Interviewer: The target is a PadR-like family transcriptional regulator from Eubacteriales: MADFENQLKKGILSMLVLKLLKEKDMYGYEIIQKLEELSEGYHSLKEGTLYPMLYKFEDKGWVESYKVSFDEERKIPRKYYKITEHGKIEAFNQDMAWHILNEKTNKVLKYIDNKGGGNL

The starting binder is an antibody Fv: VH: EVQLQQSGPELVKPGASVKISCKASGYSETDYVINWVKQSHGKNLEWIGLIQSDDGKTRYNQKFKGKATLTVDKSSRTAYMELLSLTSEDSAVYYCARHDLQTAAMDVWGAGTTVTVSS VL: DIQMTQTTSSLSASLGDRVTISCRASQDIDNELHWYQQKPDGTVNLLIFYASLLHSGVPSRFSGSGSGTDYSLTISNLEQEDIATYFCQQVYSSPLTFGGGTKLEIK

Where do they meet?

Designer: The site spans the target's Ser69–Pro77 loop, strand residues Lys67, Arg78 and Lys79, and a helical patch including Tyr29, Ile32, Glu47 and Tyr51. Numbering runs sequentially along each chain, not by antibody convention. All structures and outcomes are computed, not measured.

Interviewer: How do heavy-chain Gln52→Arg and Gln102→Glu, with light-chain Ser94→Thr, change modelled affinity?

Designer: Gln52 rests against target Lys67 and Phe70, Gln102 against target Tyr51, Lys79 and Tyr81, and Ser94 hydrogen-bonds to target Arg74. Predicted affinity falls. Glu102 and Thr94 keep similar partners, but Arg52 loses Lys67, perhaps through charge repulsion.

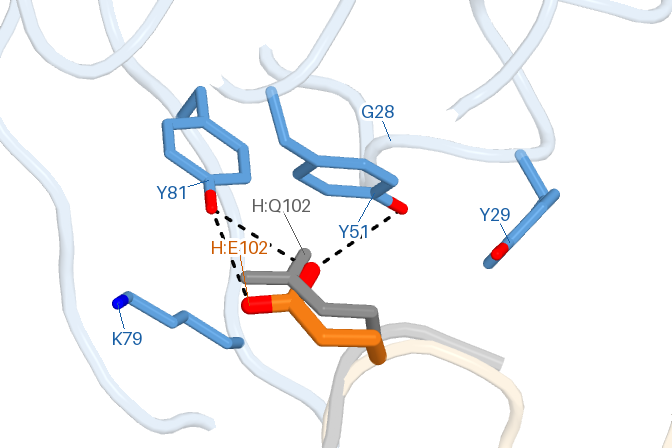
Heavy-chain Gln102→Glu, old side chain gray and new orange, with target Tyr51, Lys79 and Tyr81 in blue. The close-ups each come from a single predicted structure, whose polar contacts are dashed; only those that persist from model to model count as bonds in the text.

Interviewer: Is a candidate with heavy-chain His99→Phe and Gln102→Val, plus light-chain Val91→Trp, expected to lose affinity?

Designer: In CDR-H3, His99 hydrogen-bonds to target Pro77's backbone and Gln102 to target Tyr81; Val91's backbone bonds to target Arg78. Yes, predicted affinity drops sharply. The antibody cannot be placed reliably, so contacts offer no explanation.

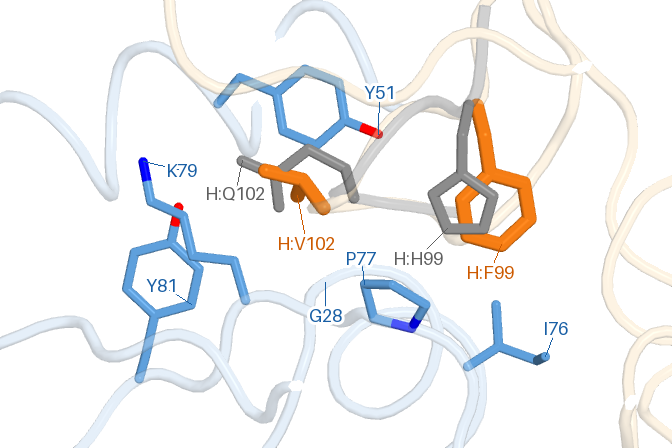
Heavy-chain Gln102→Val and His99→Phe, with target Tyr51, Pro77 and Tyr81.

Interviewer: Imagine only heavy-chain Gln102→Val and light-chain Tyr50→His. How would predicted affinity compare?

Designer: Gln102 has its Tyr81 bond, and Tyr50, in CDR-L2, lies against target Tyr29. Modelled affinity is comparable. Val102 loses that bond, but its backbone and His50 both bond to Tyr29, possibly compensating.

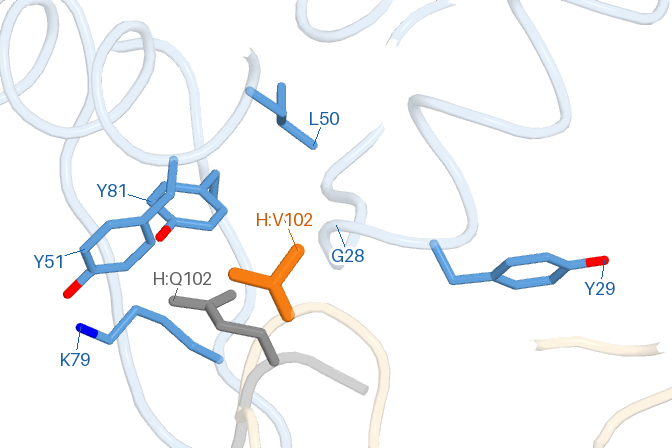
Heavy-chain Gln102→Val, with target Gly28, Tyr29 and Tyr51.

Interviewer: Where does light-chain Tyr50→Ile land relative to the working design?

Designer: It replaces the ring touching target Tyr29, and is predicted on par. Isoleucine contacts target Tyr29 and Gln33, suggesting this packing needs no aromatic ring.

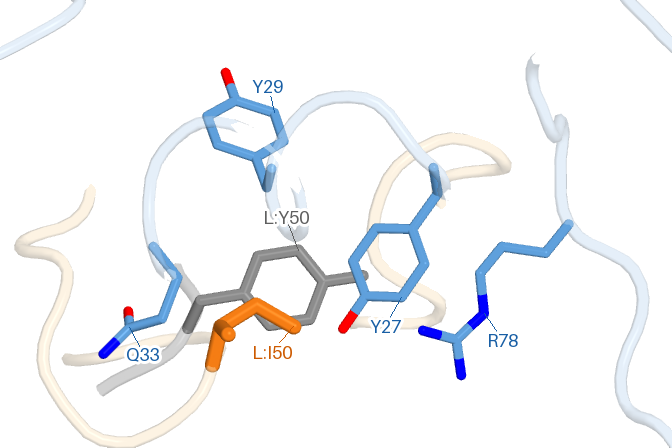
Light-chain Tyr50→Ile, with target Tyr29 and Gln33.

Interviewer: Is the antibody predicted to bind better with heavy-chain Asp31→Glu and light-chain Ser94→Gln?

Designer: Asp31 forms a salt bridge with target Lys67, and Ser94 pairs backbones with target Arg74. No, predicted binding is about the same. Both interactions survive, probably because one needs only an acid and the other only backbone. The start remains the working design.

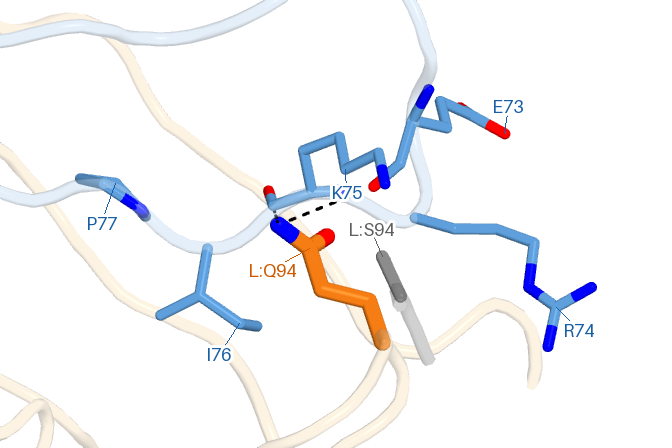
Light-chain Ser94→Gln, with target Arg74, Lys75 and Ile76.

Interviewer: What do heavy-chain Gln52→Glu and light-chain Ser93→Tyr do to computed affinity?

Designer: Gln52, in CDR-H2, touches target Lys67 and Phe70; Ser93, in CDR-L3, only grazes target Arg74 and Ile76. Predicted affinity rises, and both mutations enter the working design. Glu52 gains a salt bridge to Lys67 and a hydrogen bond to target Ser69, while Tyr93 covers target Arg74 and Lys75. An acid plausibly suits Lys67 better than the earlier arginine, though neither mutation is tried alone.

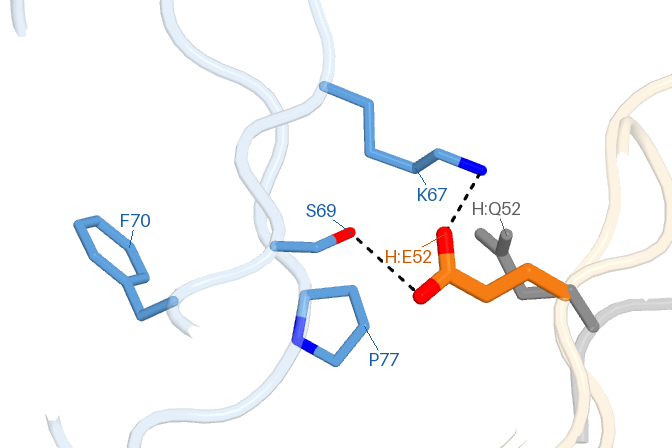
Heavy-chain Gln52→Glu, with target Lys67, Ser69 and Phe70.

Interviewer: Is light-chain Ser56→Asp expected to cost affinity?

Designer: Ser56 just brushes target Glu47. No, computed affinity is preserved, though the mutation is not kept. Aspartate puts like charges close together, which may matter little at the interface's edge.

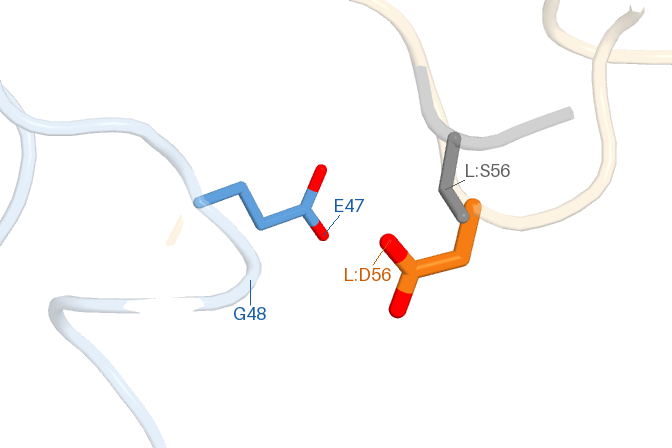
Light-chain Ser56→Asp, with target Glu47 and Gly48.

Interviewer: Suppose a candidate differs only by light-chain Asp30→Ile and Tyr50→Lys. How does it compare?

Designer: Asp30 hardly reaches target Gln33, while Tyr50 meets target Tyr29 and now bonds to target Arg78. Expected affinity is lower. Ile30 finds no stable partner, and Lys50 shifts to target Tyr27 and Gln33. Leaving Tyr29, which histidine and isoleucine both hold, may be the cost.

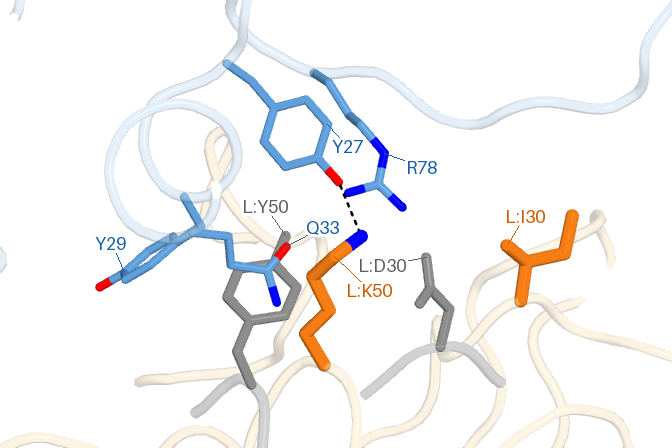
Light-chain Tyr50→Lys and Asp30→Ile, with target Tyr27, Tyr29 and Gln33.

Interviewer: Where does heavy-chain Ala104→Gly with light-chain Pro95→Arg land?

Designer: Ala104 sits against target Ile76, and Pro95 skims target Arg74. The prediction falls below the working design. Gly104 nearly loses Ile76, Arg95 makes no lasting contact, and several light-chain bonds to target Arg74 and Arg78 disappear. Adding glycine and removing proline may loosen both CDR3 loops.

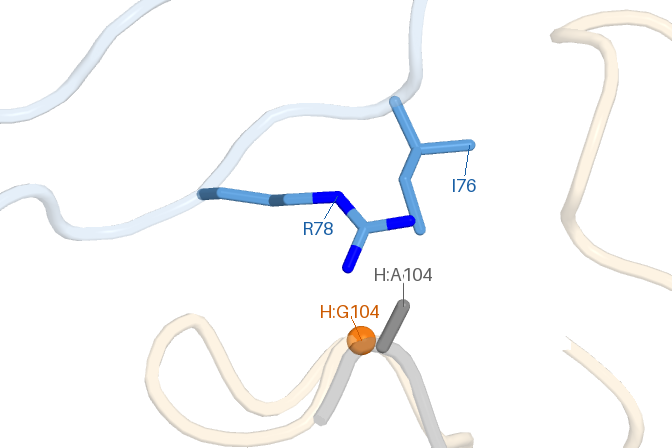
Heavy-chain Ala104→Gly, with target Ile76 and Arg78.

Interviewer: Is modelled binding better with light-chain Val91→Ile?

Designer: Val91 touches target Ile76 and bonds through its backbone to target Arg78. Yes, predicted binding improves, and the mutation is carried forward. Ile91 keeps the Ile76 contact but loses the bond. The contacts alone don't explain the gain; the extra carbon may fit more snugly.

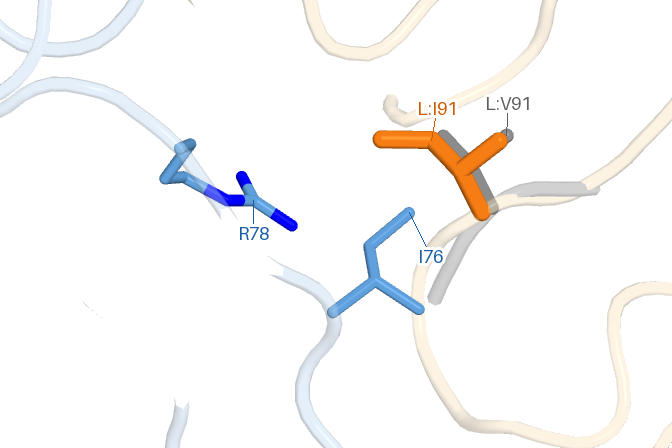
Light-chain Val91→Ile, with target Ile76 and Arg78.

Interviewer: How does computed affinity respond to heavy-chain Ala104→Asp with light-chain Phe49→Trp and Leu96→Tyr?

Designer: Ala104 and Leu96 both touch target Ile76; Phe49, a framework residue, touches target Glu47. Predicted affinity rises greatly, and all three join the working design. Asp104 forms a salt bridge with target Arg78. Trp49 reaches target Ile32 and hydrogen-bonds to Glu47. Tyr96 keeps its packing and bonds to the backbone of target Arg74, Lys75 and Ile76. Together these seem to outweigh contacts lost by heavy-chain Leu50 and Leu101, but the credit cannot be divided.

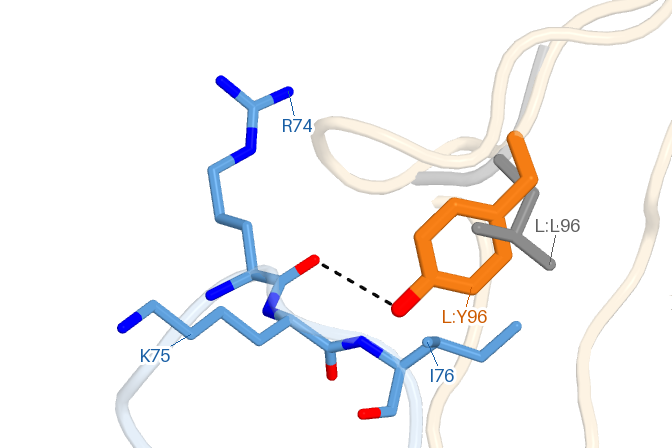
Light-chain Leu96→Tyr, with target Arg74, Lys75 and Ile76.

Interviewer: Is modelled affinity lost with heavy-chain Asp31→Gln and Arg59→Glu, plus light-chain Tyr50→Gly?

Designer: Asp31 pairs with target Lys67, Arg59 bonds to the backbone of target Phe70 and Lys75, and Tyr50 holds target Tyr29 and Arg78. Yes, the predicted loss is large. Gln31 and Gly50 scarcely reach the target, and Glu59 merely leans on Phe70. Losing three anchors together probably explains it.

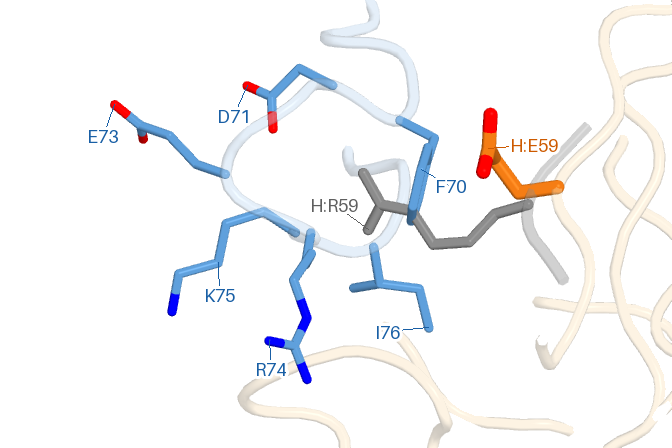
Heavy-chain Arg59→Glu, with target Phe70, Arg74 and Lys75.

Interviewer: Picture the working design with heavy-chain Leu101→Trp and light-chain Tyr50→Asp and Leu54→Pro. How would it compare?

Designer: Leu101 lies against target Lys67 and Lys79, Tyr50 against target Tyr29, and Leu54 grazes target Glu47. Expected affinity is far lower, with no dependable arrangement to inspect. Tryptophan's bulk, the new charge or proline's backbone restriction could each contribute.

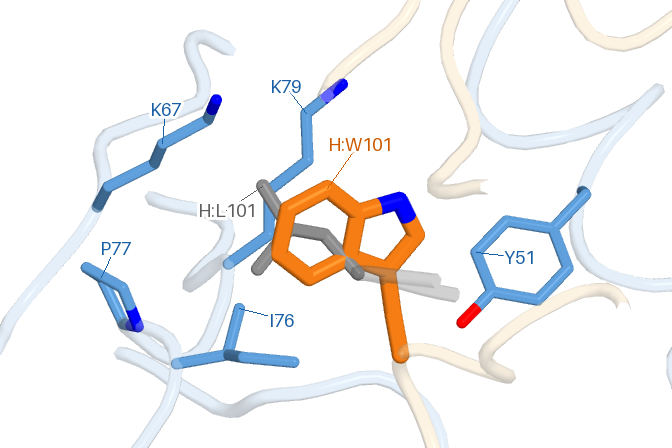
Heavy-chain Leu101→Trp, with target Lys67, Pro77 and Lys79.

Interviewer: Where does a candidate with light-chain Trp49→Glu and Tyr50→Asn stand?

Designer: Trp49 engages target Ile32 and Glu47, and Tyr50 target Tyr29 and Arg78. It is predicted far below the working design. Asn50 keeps Tyr29 but not the Arg78 bond, while Glu49 gives up the packing and faces Glu47 with a like charge. Lost contacts and repulsion likely combine.

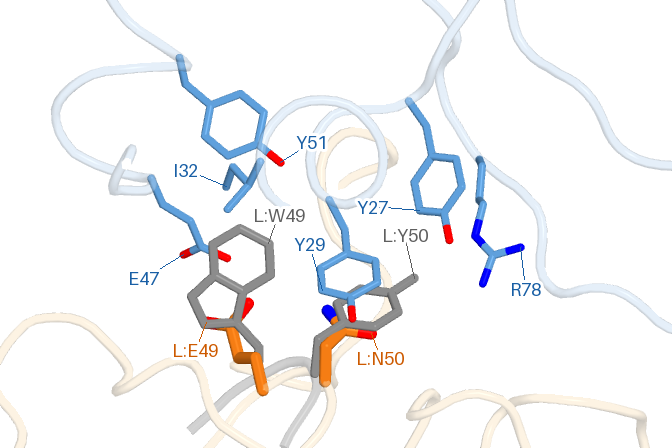
Light-chain Trp49→Glu and Tyr50→Asn, with target Tyr29, Ile32, Glu47 and Arg78.

Interviewer: Which design comes out best overall?

Designer: The one carrying heavy-chain Gln52→Glu and Ala104→Asp with light-chain Phe49→Trp, Val91→Ile, Ser93→Tyr and Leu96→Tyr. It has a confidently modelled interface and is predicted to bind far better than the start: VH: EVQLQQSGPELVKPGASVKISCKASGYSETDYVINWVKQSHGKNLEWIGLIESDDGKTRYNQKFKGKATLTVDKSSRTAYMELLSLTSEDSAVYYCARHDLQTDAMDVWGAGTTVTVSS VL: DIQMTQTTSSLSASLGDRVTISCRASQDIDNELHWYQQKPDGTVNLLIWYASLLHSGVPSRFSGSGSGTDYSLTISNLEQEDIATYFCQQIYYSPYTFGGGTKLEIK

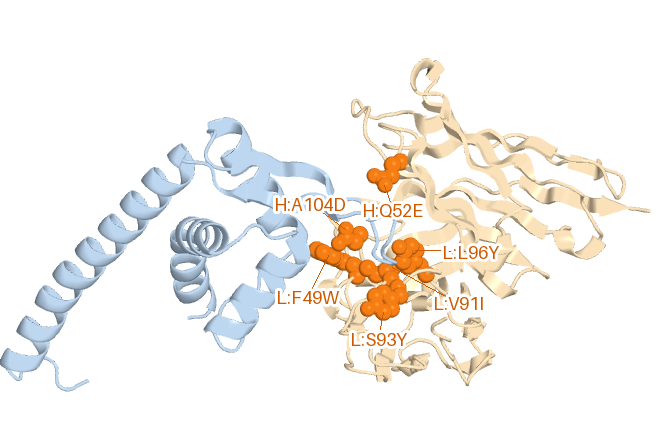
The final complex, target pale blue and binder pale orange, with side chains that differ from the start as orange spheres.

Interviewer: What does this target want from a binder?

Designer: The predictions favor acids facing its basic strands: heavy-chain Asp31, Glu52 and Asp54 around target Lys67, and heavy-chain Asp104 with light-chain Glu32 at target Arg78. Along the target's loop, they favor packing from light-chain Ile91 and Tyr93, and side chains that hydrogen-bond to its backbone, namely heavy-chain Arg59 and His99 and light-chain Tyr96. At the helical patch, they favor light-chain Trp49 against target Ile32 and Glu47, with tyrosine, histidine or isoleucine at light-chain position 50 covering target Tyr29.

They disfavor candidates with a positive charge at heavy-chain position 52, an acid at light-chain position 49, or glycine replacing a packing side chain. Among the gains, only light-chain Val91→Ile is isolated; the other preferences are largely inferred from contacts and combined mutations.